A binding site that mixes hydrocarbon with polar groups poses a chemical problem: the binder must cover the greasy surface without stranding any group that gives up water when the complex forms. The site considered here belonged to a DUF3888 domain-containing protein from Paenibacillus lycopersici, and the binder was a helical miniprotein of 71 residues. All structures and binding effects described here came from computation, not from experiment.

Target sequence: MLLLLLLPHMEHELAKGYADVLKSPPMLYPYYVDVVNTERLNGFRGFSLRIVLDAVPTVGPHIAVGEDKFTFDISPIADVKLVRYEHVKGPDPSSFPPNYKDLLK

Starting binder sequence: SDEYRNRRMLPWILLIMAWRKFGGSRAMRRAMRRARREMKEMMAEAAEEGDEEALRNVQIIKREADKLLAQ

The target offered a hydrophobic surface formed by helical Leu2, Leu4 and Leu5 and by strand residues Phe47, Leu49, Ile51 and Ile74. Beside it lay a polar patch of Thr38, Arg40 and Asn42, and a loop running from Ser75 to Val80. The binder laid its first helix across these features, while its third helix reached Arg40, Asn42, Phe47 and the loop. Each step was compared with the running best, initially this starting design.

The first step, E3K, reduced predicted binding. Glu3, near the start of the binder's first helix, had rested against the target's Thr38 and hydrogen-bonded to it, whereas lysine only grazed that residue. A carboxylate can accept a hydrogen bond from a hydroxyl and an ammonium group cannot, which probably accounted for the loss. Glu3 was retained.

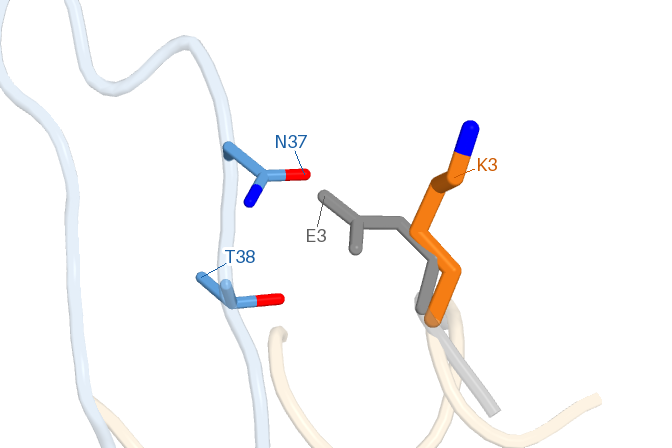
E3K beside the target's Asn37 and Thr38, with the old side chain in gray, the new one in orange and target residues in blue. The close-ups each come from a single predicted structure, whose polar contacts are dashed; the text goes by what most predictions agree on, which may be fewer bonds.

With I61F, the modelled interaction became much weaker. Ile61, in the binder's third helix, had nestled against the target's Phe47 and Pro76; with phenylalanine there, the complex could not be modelled reliably. The rigid ring may have been too large for that space, and isoleucine stayed.

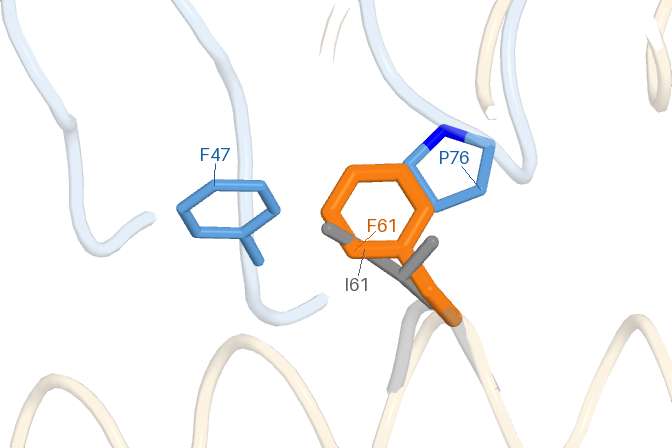
I61F with the target's Phe47 and Pro76.

Combining N6S with E53I gave a poorer predicted binder. The binder's Asn6 had hydrogen-bonded to Thr38 and touched Arg40 and Leu49, but the shorter serine merely leaned on Thr38. In the third helix, Glu53 had formed a salt bridge with Arg40 and a hydrogen bond with Asn42, neither of which isoleucine could make. Both mutations stripped partners from the target's polar patch, so the blame could not be divided. Neither was kept.

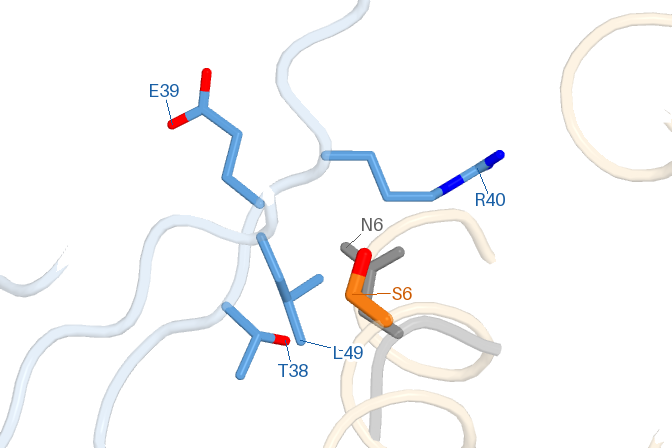
N6S with the target's Thr38, Arg40 and Leu49.

The pair L14Y and E64Q brought a large predicted loss. The binder's Leu14 had lain among the target's Leu2, Leu5 and Ile74, and its Glu64 against Pro76 and Ile77. The variant yielded no trustworthy arrangement of the two chains. Tyrosine might have crowded an aliphatic pocket, or the charge at position 64 might have mattered; the discarded pair could not distinguish these possibilities.

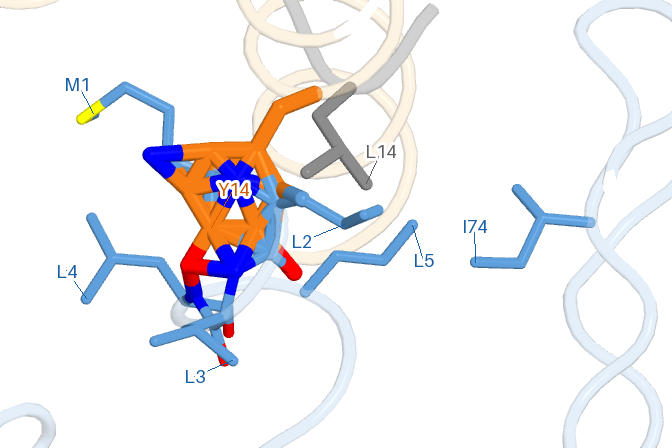
L14Y among the target's Leu2, Leu5 and Ile74.

D2S left predicted binding essentially unchanged. At the tip of the binder's first helix, Asp2 had made a salt bridge with the target's Arg40, and serine substituted a hydrogen bond. The binder's Arg7 also settled against Val35. A neutral acceptor apparently served about as well as a charge here, but without a gain the running best kept Asp2.

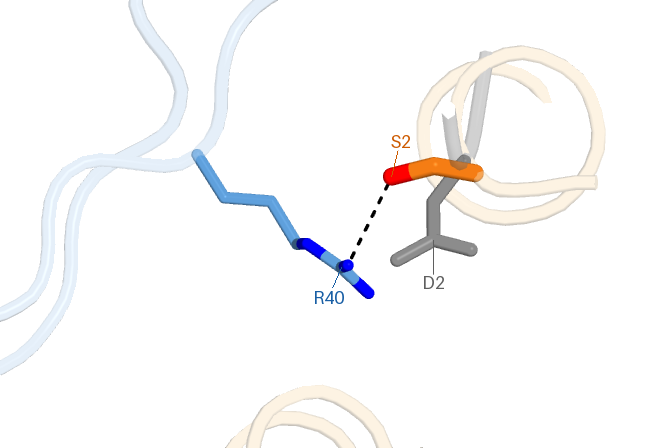
D2S next to the target's Arg40.

The next mutation, M17R, was expected to enhance affinity. Met17, in the binder's first helix, had made nonpolar contacts with the target's Leu5, Ile74 and Val80. Arginine still touched Leu5, but also lay along Pro76 and Ala78 and hydrogen-bonded to the backbone of Pro76, Ile77 and Ala78. The binder's Ile16 came against Pro76 as well.

Loops often leave backbone carbonyls without partners, and arginine offers them hydrogen-bond donors at the end of a partly hydrophobic arm. That combination plausibly explained the gain. The M17R design became the running best.

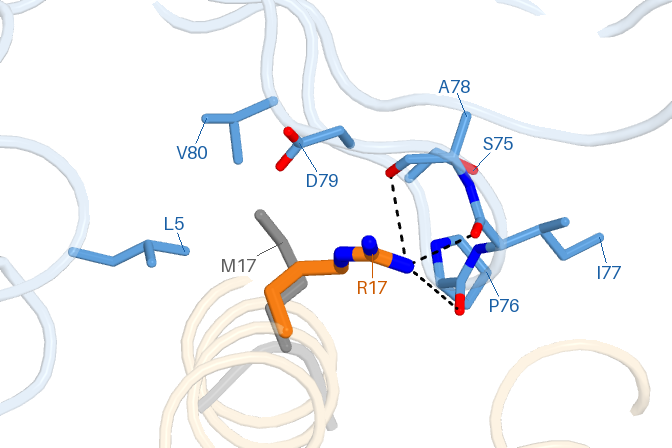
M17R with the target's Leu5 and the loop from Ser75 to Val80.

K62L sharply reduced predicted binding. Neither lysine nor leucine at this third-helix position made lasting contact with the target, yet the binder docked differently. Local contacts offered no explanation, although removing a charge could have altered the helical bundle itself. Lys62 remained.

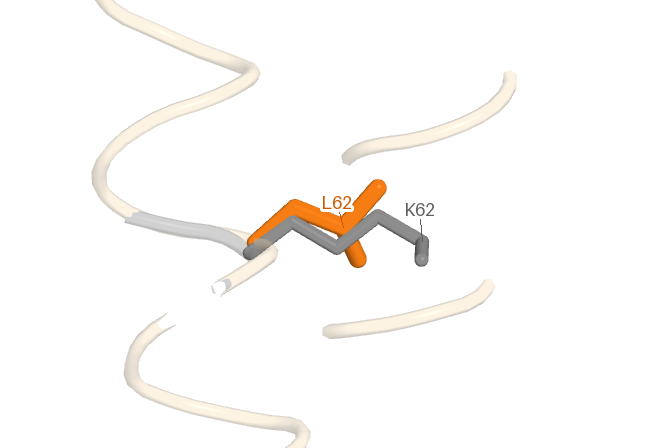
K62L, with the old binder laid onto the new pose and no target residue near enough to draw.

Together, F22N and A54L produced no appreciable predicted change. In the running best, Phe22 at the far end of the first helix had no persistent partner on the target, and asparagine found none. Leucine at position 54, in the third helix, only brushed Arg40, as alanine had. Elsewhere, the binder's Glu3 and Arg17 gained backbone hydrogen bonds while some nonpolar contacts lapsed, perhaps an even trade. The pair was set aside.

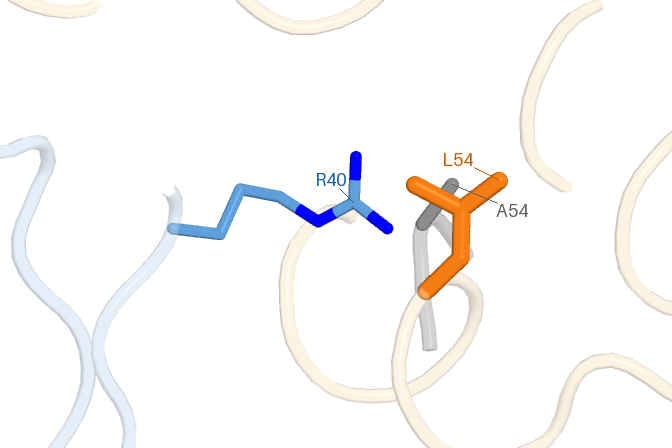
A54L, made together with F22N, near the target's Arg40.

A54L by itself also left the modelled interaction about as strong as before. The larger side chain again scarcely reached the target's Arg40. The binder's Arg17 lost its hold on Pro76 and some contact with Ala78 at no evident cost, a warning against reading too much into any single contact. The running best stood.

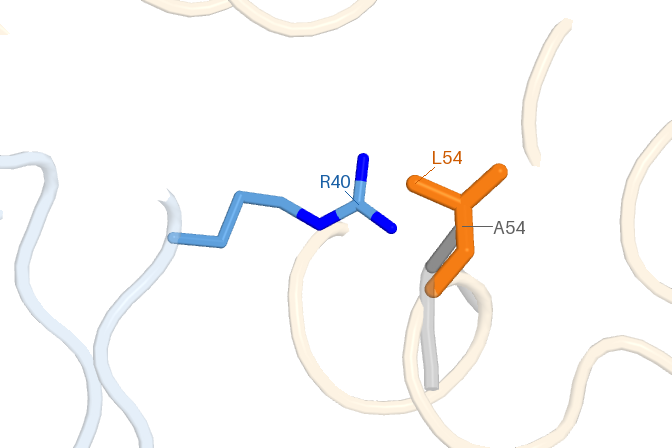
A54L alone, near the target's Arg40.

E64L made a much poorer predicted binder. Leucine lay against the target's Pro76 and Ile77 just as glutamate had, so the local contacts did not explain the drop. The binder's Arg17 shifted its hydrogen bonding from Pro76 to Ser75, but similar shifts had been harmless before. Since the earlier E64Q variant had also fared badly, the carboxylate may have been useful here, and it was kept.

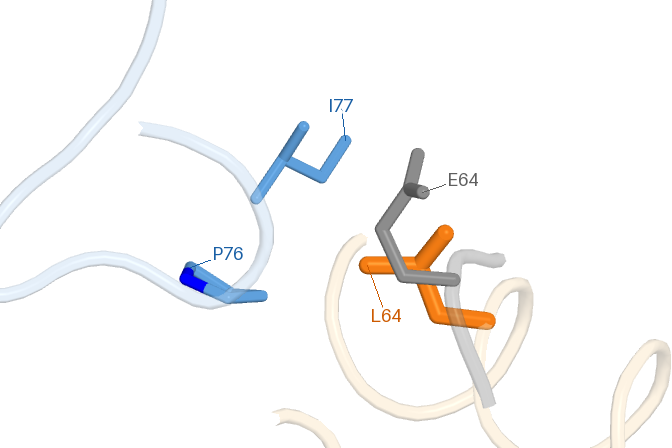
E64L against the target's Pro76 and Ile77.

Although chemically conservative, L14M caused a large predicted loss. In the running best, the binder's Leu14 touched the target's Leu2 and Ile74. Methionine kept Leu2 but exchanged Ile74 for Leu5, while the binder's Arg17 moved away from Leu5 and Pro76. Taken with the tyrosine variant, this suggested a pocket suited to leucine's compact, branched shape, where hydrophobicity alone was not enough. Leu14 stayed.

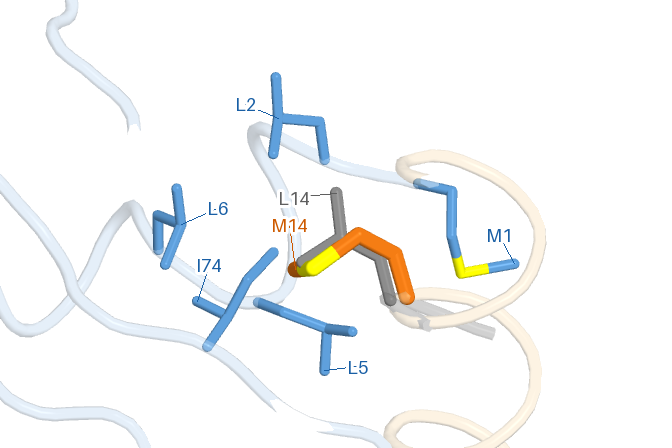
L14M with the target's Met1, Leu2, Leu5, Leu6 and Ile74.

After N6Y, the modelled interaction was far weaker. Tyrosine still touched the target's Arg40 and Leu49, but lost the hydrogen bond and close contact that asparagine had made with Thr38. The binder's Glu3 lost its bond to Thr38 too, and Glu53 drew away from Asn42. With the serine variant also poorer, asparagine seemed to have both the length and the polarity for this spot, and it was retained.

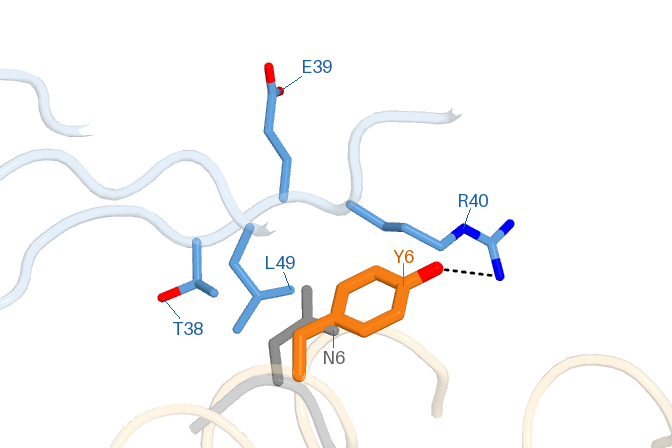
N6Y with the target's Thr38, Arg40 and Leu49.

R20F combined with I60M was expected to reduce affinity greatly. Arg20, in the binder's first helix, had hydrogen-bonded to the backbone of the target's Pro76, which a phenyl ring cannot do. Ile60, in the third helix, had only skimmed Phe47, Pro76 and Ile77. Losing the backbone bond was a plausible cause, but no dependable complex emerged and neither mutation was tested alone. Both were dropped.

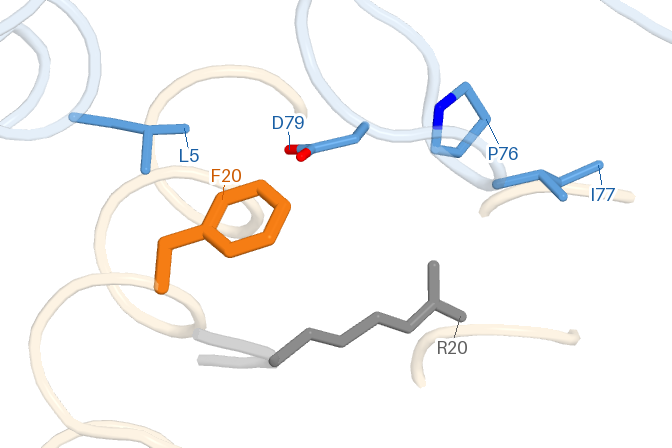
R20F in the variant laid onto the earlier design's pose, with the target's Leu5, Pro76, Ile77 and Asp79.

A large predicted loss followed D51A. Position 51 lay in a loop of the binder, and neither residue there engaged the target consistently. The binder's Ile60 gained contact with Phe47 and its Arg17 lost contact with Pro76, hardly enough to explain the result. Aspartate often caps the start of a helix, so it may have steadied the third helix. It remained in place.

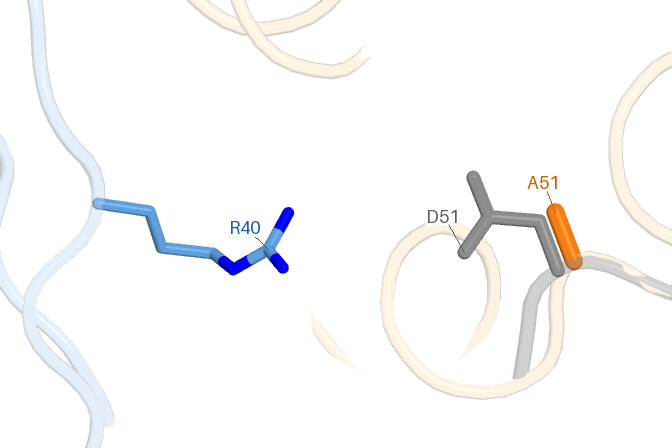
D51A, with the target's Arg40 nearby.

With R5K and A54R together, predicted binding fell steeply. The binder's Arg5 and Ala54 had each been in marginal contact with the target's Arg40, and the variant could not be placed on the target with confidence. R5K preserved a positive charge whereas A54R added one near Arg40, so repulsion was a reasonable but unproven explanation. Neither was carried forward.

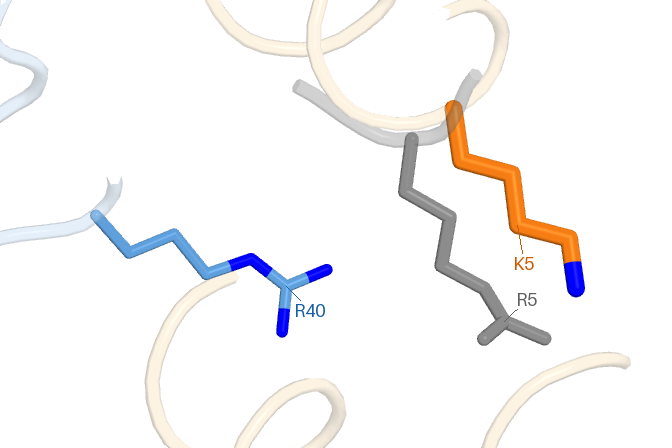
R5K in the variant laid onto the earlier design's pose, near the target's Arg40.

N57E weakened the modelled interaction. Asn57, in the binder's third helix, had rested against the target's Phe47. Glutamate found no stable partner, and the binder adopted another orientation. A carboxylate is costly to strip of water and may have been less acceptable beside the aromatic ring than a neutral amide. Asn57 was kept.

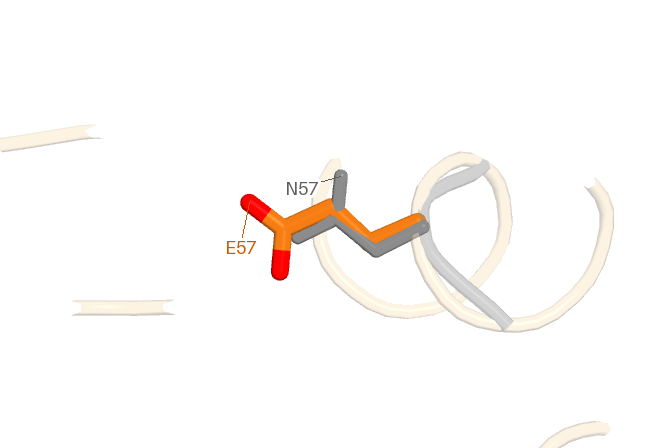
N57E, with the old binder laid onto the new pose and no target residue within drawing range.

The step combining P11Q and A54L improved predicted binding. Neither proline nor glutamine at position 11 held on to the target, and Leu54 again only brushed Arg40. However, the binder's Leu14 gained contact with the target's Met1 and Leu5, and Arg17 bonded to the Ser75 backbone, while Ile13, Ile16 and Arg17 each gave up some nonpolar contact.

Because A54L alone had been neutral, P11Q was the likelier source of the gain, possibly in cooperation with it. Proline lacks the backbone NH that a helix needs, so replacing it may have let the first helix seat better. This design became the running best, with both mutations.

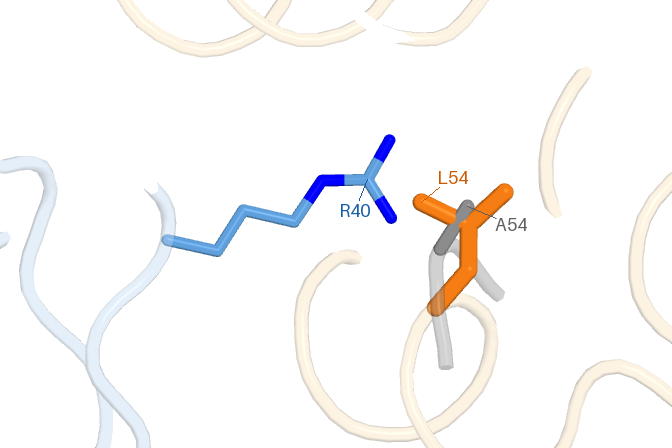
A54L, made together with P11Q, near the target's Arg40.

L15I made no real difference to predicted binding. Either isomer at this first-helix position touched the target's Met1, suggesting that this contact was indifferent to where the side chain branched. Leu15 was left in place.

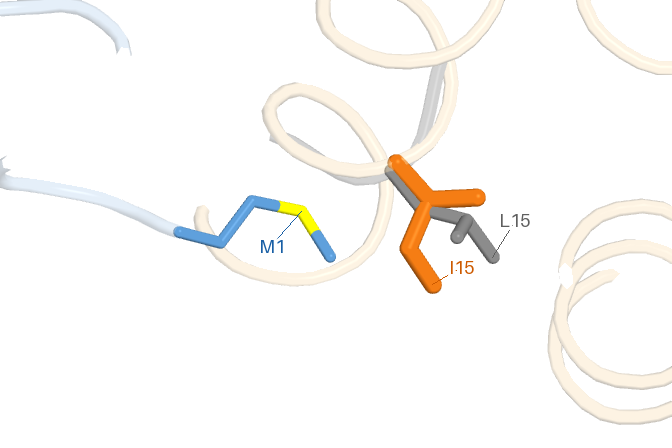
L15I beside the target's Met1.

The overall best design carried P11Q, M17R and A54L. It was a far better predicted binder than the starting design, and its interface was modelled with confidence.

Final binder sequence: SDEYRNRRMLQWILLIRAWRKFGGSRAMRRAMRRARREMKEMMAEAAEEGDEELLRNVQIIKREADKLLAQ

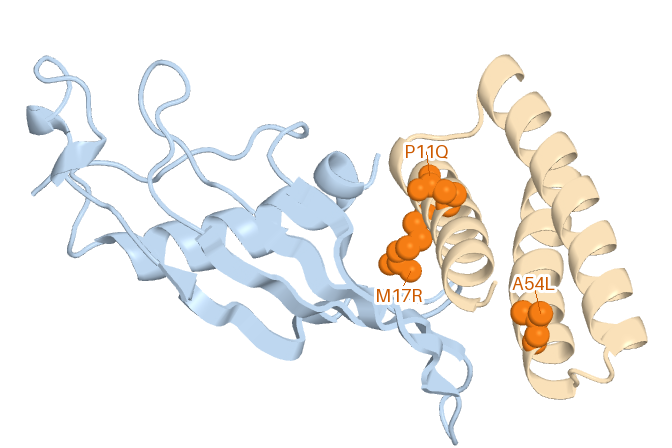
The whole final complex, with the target in pale blue, the binder in pale orange and side chains that differ from the start as orange spheres.

For this target, the predictions favored a hydrophobic binding face bordered by well-placed polar groups. The binder's Met9, Leu10 and Ile13, never varied, covered the region around the target's Phe47, Leu49, Ile51 and Pro76. Leucine was preferred at binder position 14, against the target's Met1, Leu2 and Leu5, and isoleucine at position 61, against Phe47. Along the target's Ser75 to Val80 loop, the models favored arginine at position 17 to bond with the backbone, with Arg20 doing similar work and glutamate retained at position 64.

At the target's polar patch, the preferred partners were Glu3 and Asn6 for Thr38, and aspartate or serine at position 2 for Arg40. A neutral Asn57 suited the space beside Asn42 and Phe47.

The predictions argued against aromatic rings at binder positions 6 and 61, methionine at 14, lysine at 3 and glutamate at 57. Less certainly, they disfavored added positive charge near the target's Arg40 and a proline within the binding helix. They also warned against trading the binder's Asp51, Lys62 or Glu64 for hydrocarbon, even where the charge had no visible partner on the target.